# Antibody Fv mutants against an Aspergillus EamA domain-containing protein

Target, possibly a single domain of the protein: MPQITQYLFTLQSLPLLGSGVYTLLFPASAAQSPYFPLRGVSAGTIQAMSLSSLTLGTFYAIAAYQNNIPLMVATVPTRLLAAVVFYRTGEAAWRKVAPFEAVMGVVTALGVWFGR

Starting Fv: VH: QVQLQQSDAELVKPGASVKISCKASGYTFTDFYMHWAKQKPEQGLEWIGYINPANGVTKYNEKFKGKATLTADKSSSTAYMQLNSLTSEDSAVYFCKRDGGNHWGQGTTLTVSS VL: DIQMTQSPASLSVSVGETVTITCRASENIFGFLAWYQQKQGKSPQLLVYAADDLEDGVPSRFSGSGSGTQYSLKINSLQSEDFGSYYCQHNLLDWYTFGGGTRLEIK

Predicted complex (target, then binder):
Amino acid sequence: MPQITQYLFTLQSLPLLGSGVYTLLFPASAAQSPYFPLRGVSAGTIQAMSLSSLTLGTFYAIAAYQNNIPLMVATVPTRLLAAVVFYRTGEAAWRKVAPFEAVMGVVTALGVWFGR
Amino acid sequence: QVQLQQSDAELVKPGASVKISCKASGYTFTDFYMHWAKQKPEQGLEWIGYINPANGVTKYNEKFKGKATLTADKSSSTAYMQLNSLTSEDSAVYFCKRDGGNHWGQGTTLTVSS
Amino acid sequence: DIQMTQSPASLSVSVGETVTITCRASENIFGFLAWYQQKQGKSPQLLVYAADDLEDGVPSRFSGSGSGTQYSLKINSLQSEDFGSYYCQHNLLDWYTFGGGTRLEIK
Repeated sequence: MPQITQYLFTLQSLPLLGSGVYTLLFPASAAQSPYFPLRGVSAGTIQAMSLSSLTLGTFYAIAAYQNNIPLMVATVPTRLLAAVVFYRTGEAAWRKVAPFEAVMGVVTALGVWFGR
Repeated sequence: QVQLQQSDAELVKPGASVKISCKASGYTFTDFYMHWAKQKPEQGLEWIGYINPANGVTKYNEKFKGKATLTADKSSSTAYMQLNSLTSEDSAVYFCKRDGGNHWGQGTTLTVSS
Repeated sequence: DIQMTQSPASLSVSVGETVTITCRASENIFGFLAWYQQKQGKSPQLLVYAADDLEDGVPSRFSGSGSGTQYSLKINSLQSEDFGSYYCQHNLLDWYTFGGGTRLEIK
């Protein structure tokens, strides 16, 4: 079970780092992207969000490398909160993220629980 | 509401330079990139480049490096494109376009004739 | 540079017909594609962004589709106001290239 959580955090770090690099370097393209609901958002705001994505992706990669259970556990409440928030926003693009956040929070919690 | 007002048509001689303006209103000028495009009569569109008005950073299509220079004036919310060493191949309609939607200037016709 | 090849270059059709315009990219552009309409003497107007998202105010008879290197704009039940020129444009990696255009003329 701890090995499954390392795998999950490694896989999650890749899109966070990738999207972070893309939105940082190419904010105009990102604003018009089919993958980012950023239309009408200023370039400076997109780049500010990219820095958070890069930081989070880096933390997930380190947590996976170290098998850092306390850090992985700490993400569970915020992912479950994110699921509620994304579902309640009313925007279709963000609502599609809500089930993913709920599943990842639960899988992380179960992975830690059964790996103790 | 977003408006982009371009400067009037220009008639210039070969070898001269021209500076076309694009005055923005209805939004925060520094929040979005400003793009420029060229369209020769009865021909397609060509992308020239863009400028980030917040910091002056530009990117150019290779075809227009050395030909076009993009600048922006934050205090007047106006983007500029200077075209140098004009030839008859530079005769076209030039458009500015704001990033992030459907916001175009009305076009500026440039005629280069001897 | 990613090249955009648009076809056909011109098309003569009647009101009420259905037309399809295609755009081929030399490399995968991952849906970073827009469609523009331009009427004589006017600025281009955005029809479709992100390959298949319709711009607000654009009639539902327009639709975009495609992925990878192949993209299409479809116009159902052509109206008299739809005649003009159509351009695709990729916008991947803050690089912008227009297709060669399609002139849509009344038959």

The site comprised target helix residues Y22, P27 to S29, A31, Q32 and A43, with loop residues F26, S33 to F36 and R39 to S42. Antibody residues are marked HC (heavy chain) or LC (light chain) and numbered sequentially along each chain.

All structures and outcomes came from computation, and none was measured. Each mutant was made from and compared with the current lead, initially the starting Fv.

## LC A to I at position 50

LC A50, in CDR-L2, rested against target P34. The isoleucine mutant ranked lower. Its larger side chain reached target S33 too, but LC L92 and the LC L93 backbone lost contacts with target Y22. The bulk may have shifted the light chain, though hydrogen bonds were also gained elsewhere.

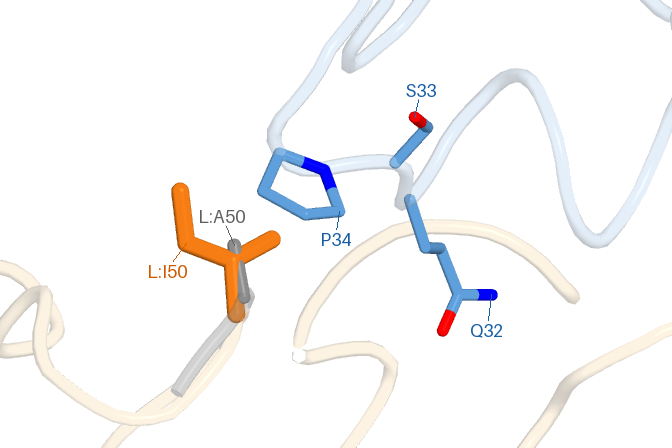
LC A to I at position 50 beside target Q32, S33 and P34, with the old side chain gray, the new one orange and target residues blue. These views use one predicted model apiece and draw its polar contacts as dashes; the text counts only contacts that most of the models share.

## HC F to L at position 32 and Y to K at 33; LC Y to A at 49 and Y to L at 96

In CDR-H1, HC F32 lay on target G40 to S42, and HC Y33 on target A28 and A43. Framework residue LC Y49 met target R39, while LC Y96 grazed target A28, S29 and Q32. Computed binding fell sharply, and no reliable pose emerged. Stripping out so many aromatic rings probably cost packing, but no single mutation could be blamed.

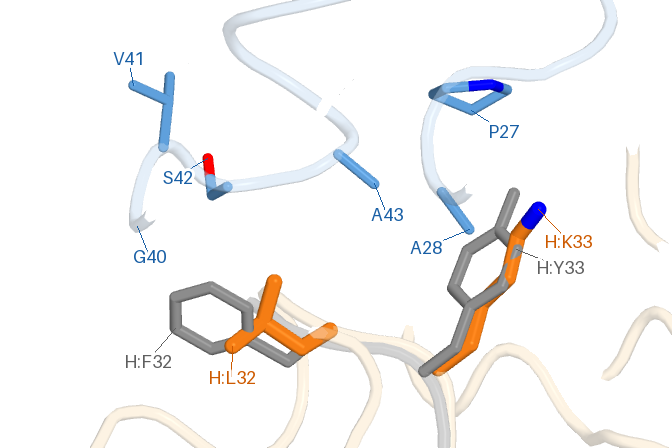
The HC 32 and 33 mutations overlaid on the lead's pose, near target A28 and G40 to A43.

## HC Y to I at position 33

HC Y33 packed against target A28 and A43. With isoleucine, the ranking was essentially unchanged, and the lead stayed. Both alanines remained in contact, suggesting that a branched hydrophobic side chain could cover their methyl groups as well as a ring.

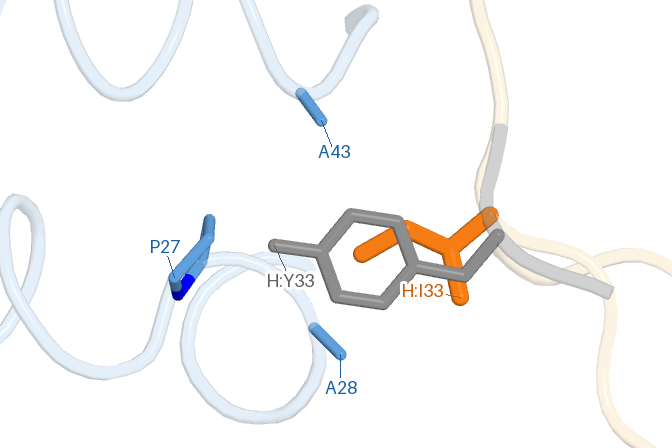
HC Y to I at position 33, with target P27, A28 and A43.

## HC G to E at position 100; LC F to Y at 32

HC G100, in CDR-H3, only brushed target Q32. LC F32, in CDR-L1, nestled among target Y22, S29 and S33 to Y35. This mutant was a better predicted binder and became the current lead.

HC E100 packed on target A31 and R39, forming a salt bridge with the arginine. LC Y32 kept the ring's contacts and added a hydrogen bond to target S33. Either new polar interaction could have contributed.

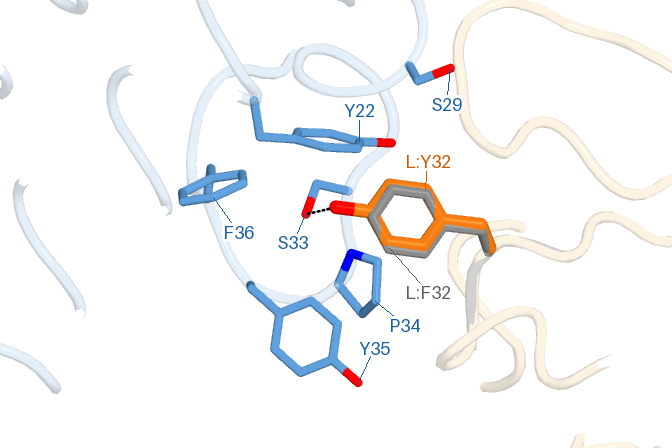
LC F to Y at position 32, among target Y22, S29 and S33 to F36.

## HC D to V at position 99; LC Y to K at 32, Y to W at 49 and L to M at 93

HC D99 touched target A28 and hydrogen-bonded to target Q32. LC Y32 lay on target Y22, S29 and S33 to Y35, and LC Y49 on target R39. LC L93, in CDR-L3, covered target Y22 and F26, its backbone bonding to target Y22 and S29. The mutant ranked far lower.

HC V99 and LC M93 lacked their predecessors' hydrogen bonds, and LC K32 no longer packed on the target loop. These losses probably outweighed the added contact between LC W49 and target Q32.

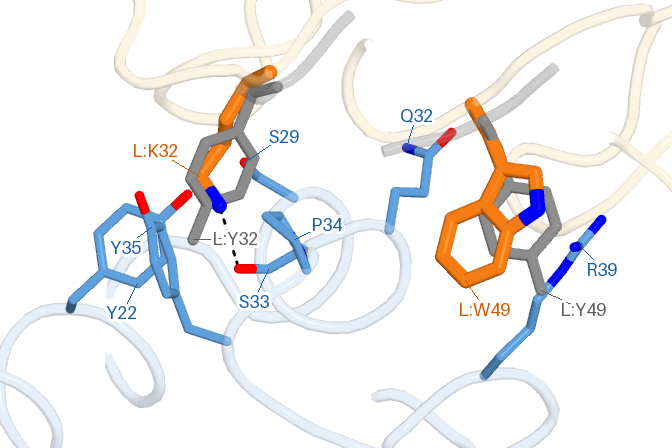
The LC 32 and 49 mutations, near target Y22, Q32 to Y35 and R39.

## HC D to F at position 31; LC Y to Q at 49, A to S at 50 and D to V at 94

HC D31 met target S42 and paired backbones with target A43. LC Y49 and A50 touched target R39 and P34, respectively. LC D94 packed on target F26 and A28 and hydrogen-bonded to target A28 and S29. By the model, this mutant was much less likely to bind, and its placement was uncertain. Valine cannot make aspartate's side-chain hydrogen bonds, one possible cause among several.

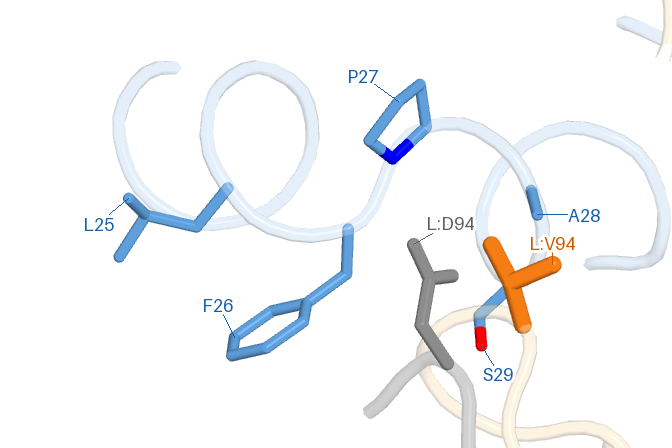
LC D to V at position 94 overlaid on the lead's pose, beside target L25 to S29.

## LC L to G at position 93

The LC L93 side chain covered target Y22 and F26, while its backbone bonded to target Y22 and S29. Glycine sent computed binding steeply down, leaving no trustworthy pose. In this lead, the leucine may have steadied CDR-L3 against the target's rings.

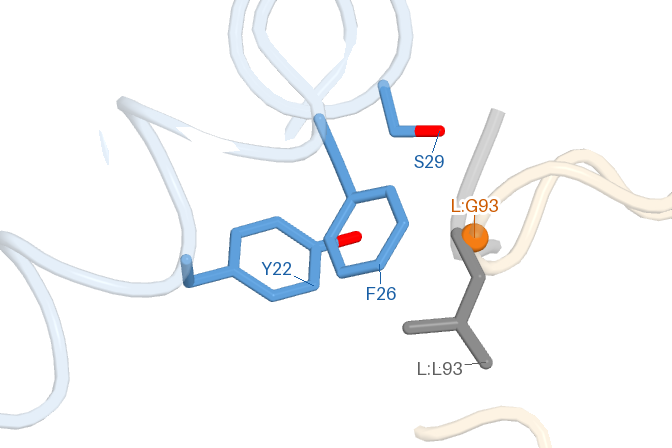
LC L to G at position 93 overlaid on the lead's pose, with target Y22, F26 and S29.

## HC F to S at position 32; LC F to R at 30

HC F32 lay along target G40 to S42, and the LC F30 backbone bonded to target Y35. The result was a much poorer predicted binder that could not be placed reliably. Serine offers little packing surface, so uncovering that target stretch may have hurt, although the arginine could also have been responsible.

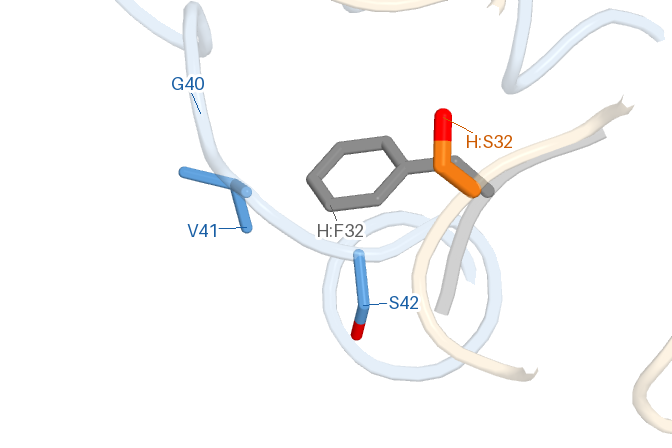
HC F to S at position 32 overlaid on the lead's pose, against target G40, V41 and S42.

## HC E to G at position 100; LC Y to F at 32, N to D at 91 and L to F at 92

HC E100 formed a salt bridge with target R39, and LC Y32 bonded to target S33. LC N91 bonded to target S29 and Q32, and LC L92 touched target Y22. The mutant ranked about level and was not kept.

The bonds to target R39, S33 and Q32 from these positions disappeared. LC F92 packed on target Y22, and LC Y96 gained a bond to the target S29 backbone. Since the earlier gain was not erased by reverting its mutations, the CDR-L3 changes may have compensated.

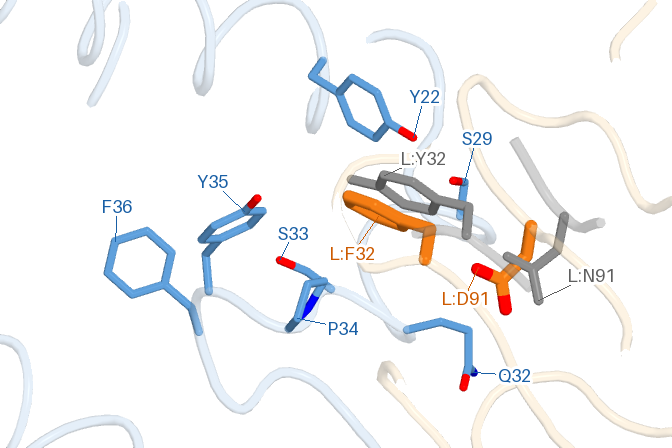
The LC 32 and 91 mutations, near target Y22, S29 and Q32 to F36.

## HC D to N at position 99

HC D99 packed on target A28 and bonded through its backbone to target Q32. Computed binding went up with asparagine, making this the current lead. HC N99 still engaged both residues and added a hydrogen bond to the target A28 backbone. An amide can donate to a backbone carbonyl, whereas a charged carboxylate cannot, which likely explained the gain.

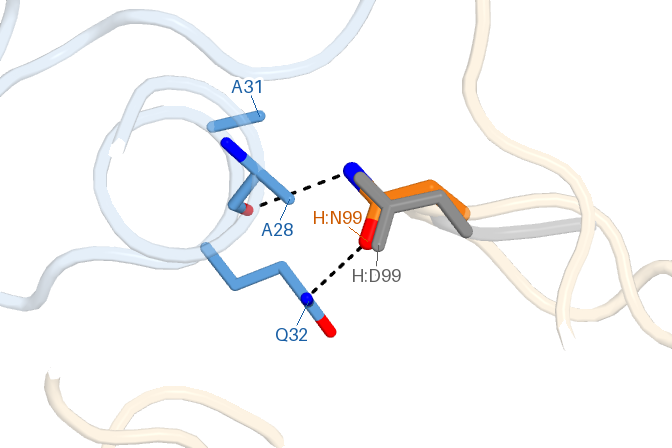
HC D to N at position 99, with target A28, A31 and Q32.

## HC E to L at position 100; LC L to W at 93

HC E100 touched target A31, paired with target R39 and bonded to the target G40 backbone. LC L93 engaged target Y22, F26 and S29. This pair made a poorer predicted binder.

HC L100 packed on target R39 and G40 without the polar bonds. LC W93 still covered both target rings but lost the backbone bond to target Y22. Trading polar interactions for bulk was the likely cost.

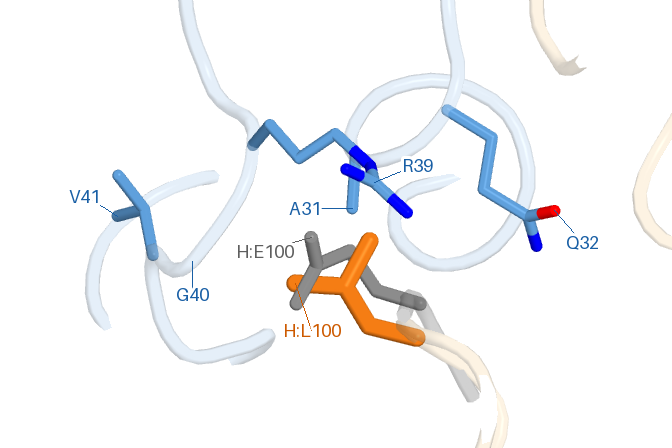
HC E to L at position 100, near target A31, Q32 and R39 to V41.

## HC Y to G at position 33; LC G to D at 31, N to L at 91 and L to E at 92

HC Y33 covered target A28 and A43, and LC N91 engaged target S29 and Q32. LC G31 skimmed target P34, as LC L92 did target Y22 and S29. The mutant ranked far lower, with no dependable pose. Lost alanine packing, a nonpolar residue beside target Q32 and new charges near the target's rings were all plausible causes.

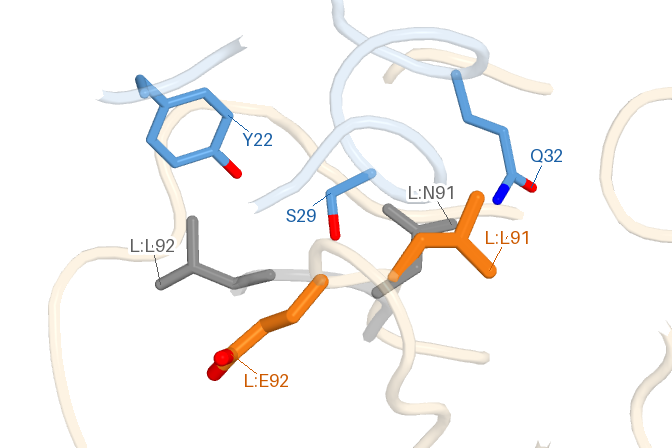
The LC 91 and 92 mutations overlaid on the lead's pose, with target Y22, S29 and Q32.

## HC D to I at position 31 and G to D at 101

HC D31 contacted target S42 and A43, while HC G101 hardly reached target R39. The model rated this mutant less likely to bind. HC I31 preserved the old contacts, but HC D101 stayed at the fringe of target R39, and HC E100 lost its salt bridge there. The adjacent acid may have displaced the glutamate.

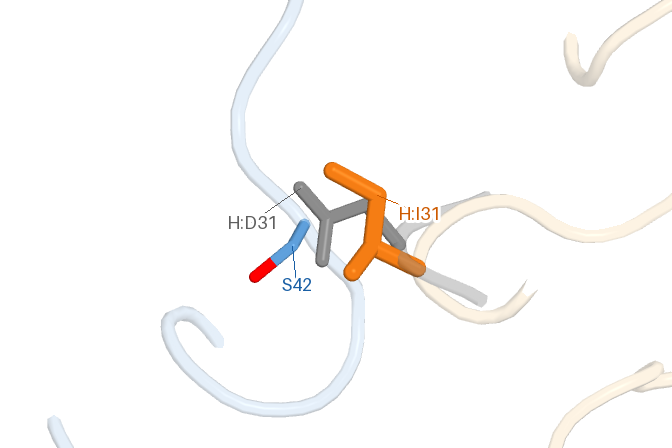
HC D to I at position 31, beside target S42.

## HC D to A at position 31 and E to R at 100; LC N to K at 91 and L to F at 92

HC D31 met target S42 and A43, and HC E100 engaged target A31, R39 and G40. LC N91 contacted target S29 and Q32, while LC L92 grazed target Y22 and S29. Computed binding dropped a long way.

HC R100 no longer reached target R39, plausibly through charge repulsion. HC A31 lost the packing on target S42. LC K91 and F92 made contacts, but their neighbors LC L93 and D94 lost hydrogen bonds.

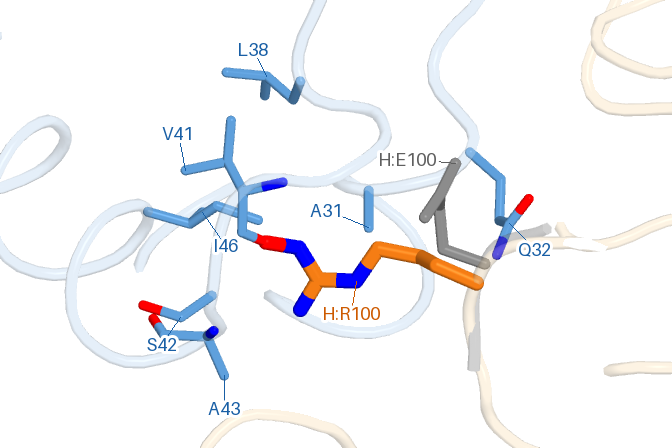
HC E to R at position 100, near target A31, Q32, L38 and V41 to A43.

## LC D to S at position 53

LC D53, in CDR-L2, had no consistent contact with the target. Serine left computed binding about where it was, and the lead stayed. It made no lasting contact either, so this position seemed to lie outside the interface.

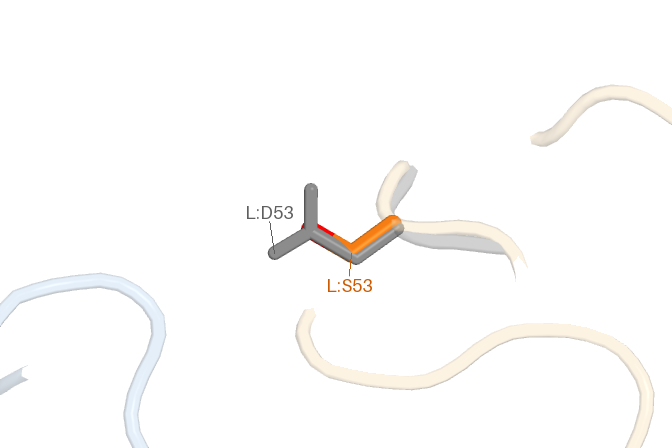
LC D to S at position 53, with no target residue near enough to draw.

## LC Y to W at position 49, D to S at 53, L to G at 93 and W to T at 95

LC Y49 packed on target R39, and LC D53 stood clear. LC L93 engaged target Y22, F26 and S29, while LC W95 only grazed target S29. This mutant ranked higher and became the current lead.

LC W49 still packed on target R39, LC G93 kept the backbone bonds, and LC S53 and T95 made no steady contact. LC D94 lost contacts with target A28 and S29, but LC Y96 bonded to the target S29 backbone, LC L92 packed on target Y22, and HC Y33 reached target P27.

Glycine at LC 93 had been very costly alone in an earlier lead, so its effect evidently depended on context. Removing the bulky LC W95 alongside it may have let CDR-L3 resettle, though no mutant isolated this.

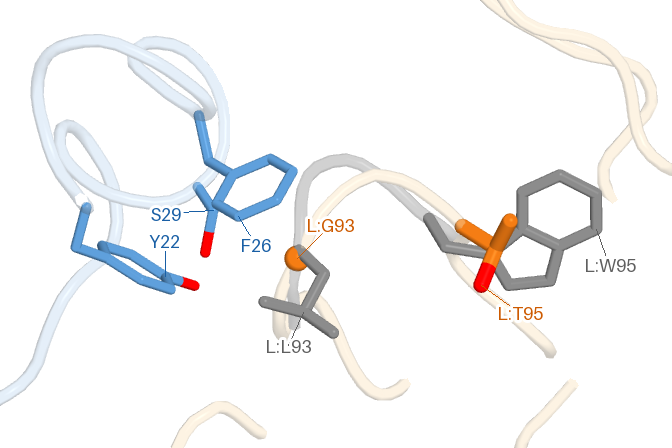
The LC 93 and 95 mutations, near target Y22, F26 and S29.

## LC W to E at position 49 and D to I at 94

LC W49 lay against target R39, and LC D94 against target F26. The mutant was a far poorer predicted binder, with no credible pose. Glutamate might have paired with the arginine, but it removed a ring suited to packing against it. The isoleucine could equally have disturbed CDR-L3.

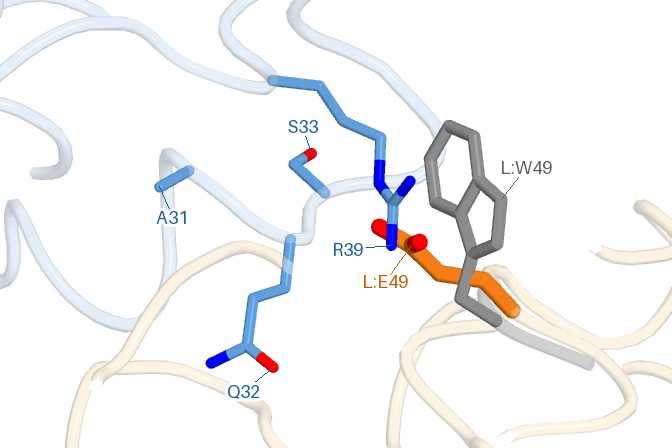
LC W to E at position 49 overlaid on the lead's pose, near target A31 to S33 and R39.

## The final design

The best design was the last lead: VH: QVQLQQSDAELVKPGASVKISCKASGYTFTDFYMHWAKQKPEQGLEWIGYINPANGVTKYNEKFKGKATLTADKSSSTAYMQLNSLTSEDSAVYFCKRNEGNHWGQGTTLTVSS VL: DIQMTQSPASLSVSVGETVTITCRASENIFGYLAWYQQKQGKSPQLLVWAADSLEDGVPSRFSGSGSGTQYSLKINSLQSEDFGSYYCQHNLGDTYTFGGGTRLEIK

It carried HC N99 and E100 with LC Y32, W49, S53, G93 and T95. It ranked far above the starting Fv, and its interface was predicted with confidence.

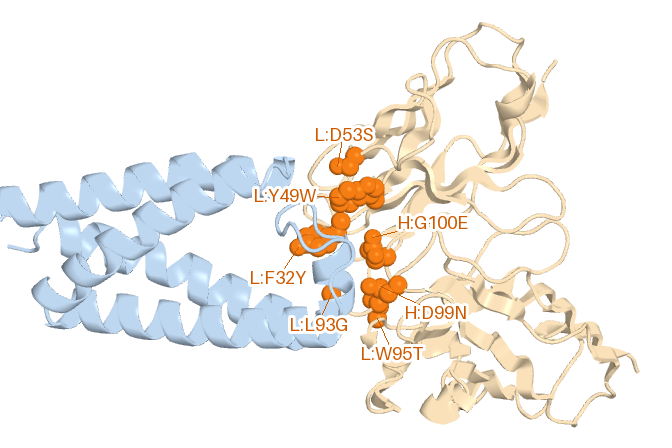
The final complex, with the target pale blue, the Fv pale orange and side chains that differ from the start as orange spheres.

## What the target wants from a binder

Around target R39, the predictions favored acids at HC 100 and LC 55, both forming salt bridges, and an aromatic ring at LC 49. Near target A28, S29 and Q32 they favored hydrogen-bonding partners, most clearly the amide of HC N99, supported by LC N91, LC Y96 and the LC 93 backbone.

The favored packing came from aromatics at HC 32, along target G40 to S42, and at LC 30 and 32, around target P34 and Y35. HC 33 accepted tyrosine or isoleucine over the target alanines, and LC 50 did better with alanine than with isoleucine.

The predictions argued against removing several rings together, a positive charge at HC 100, an added acid at HC 101 and hydrophobic replacements for LC D94, although these lessons all came from combined mutations. They favored glycine at LC 93 only alongside other changes.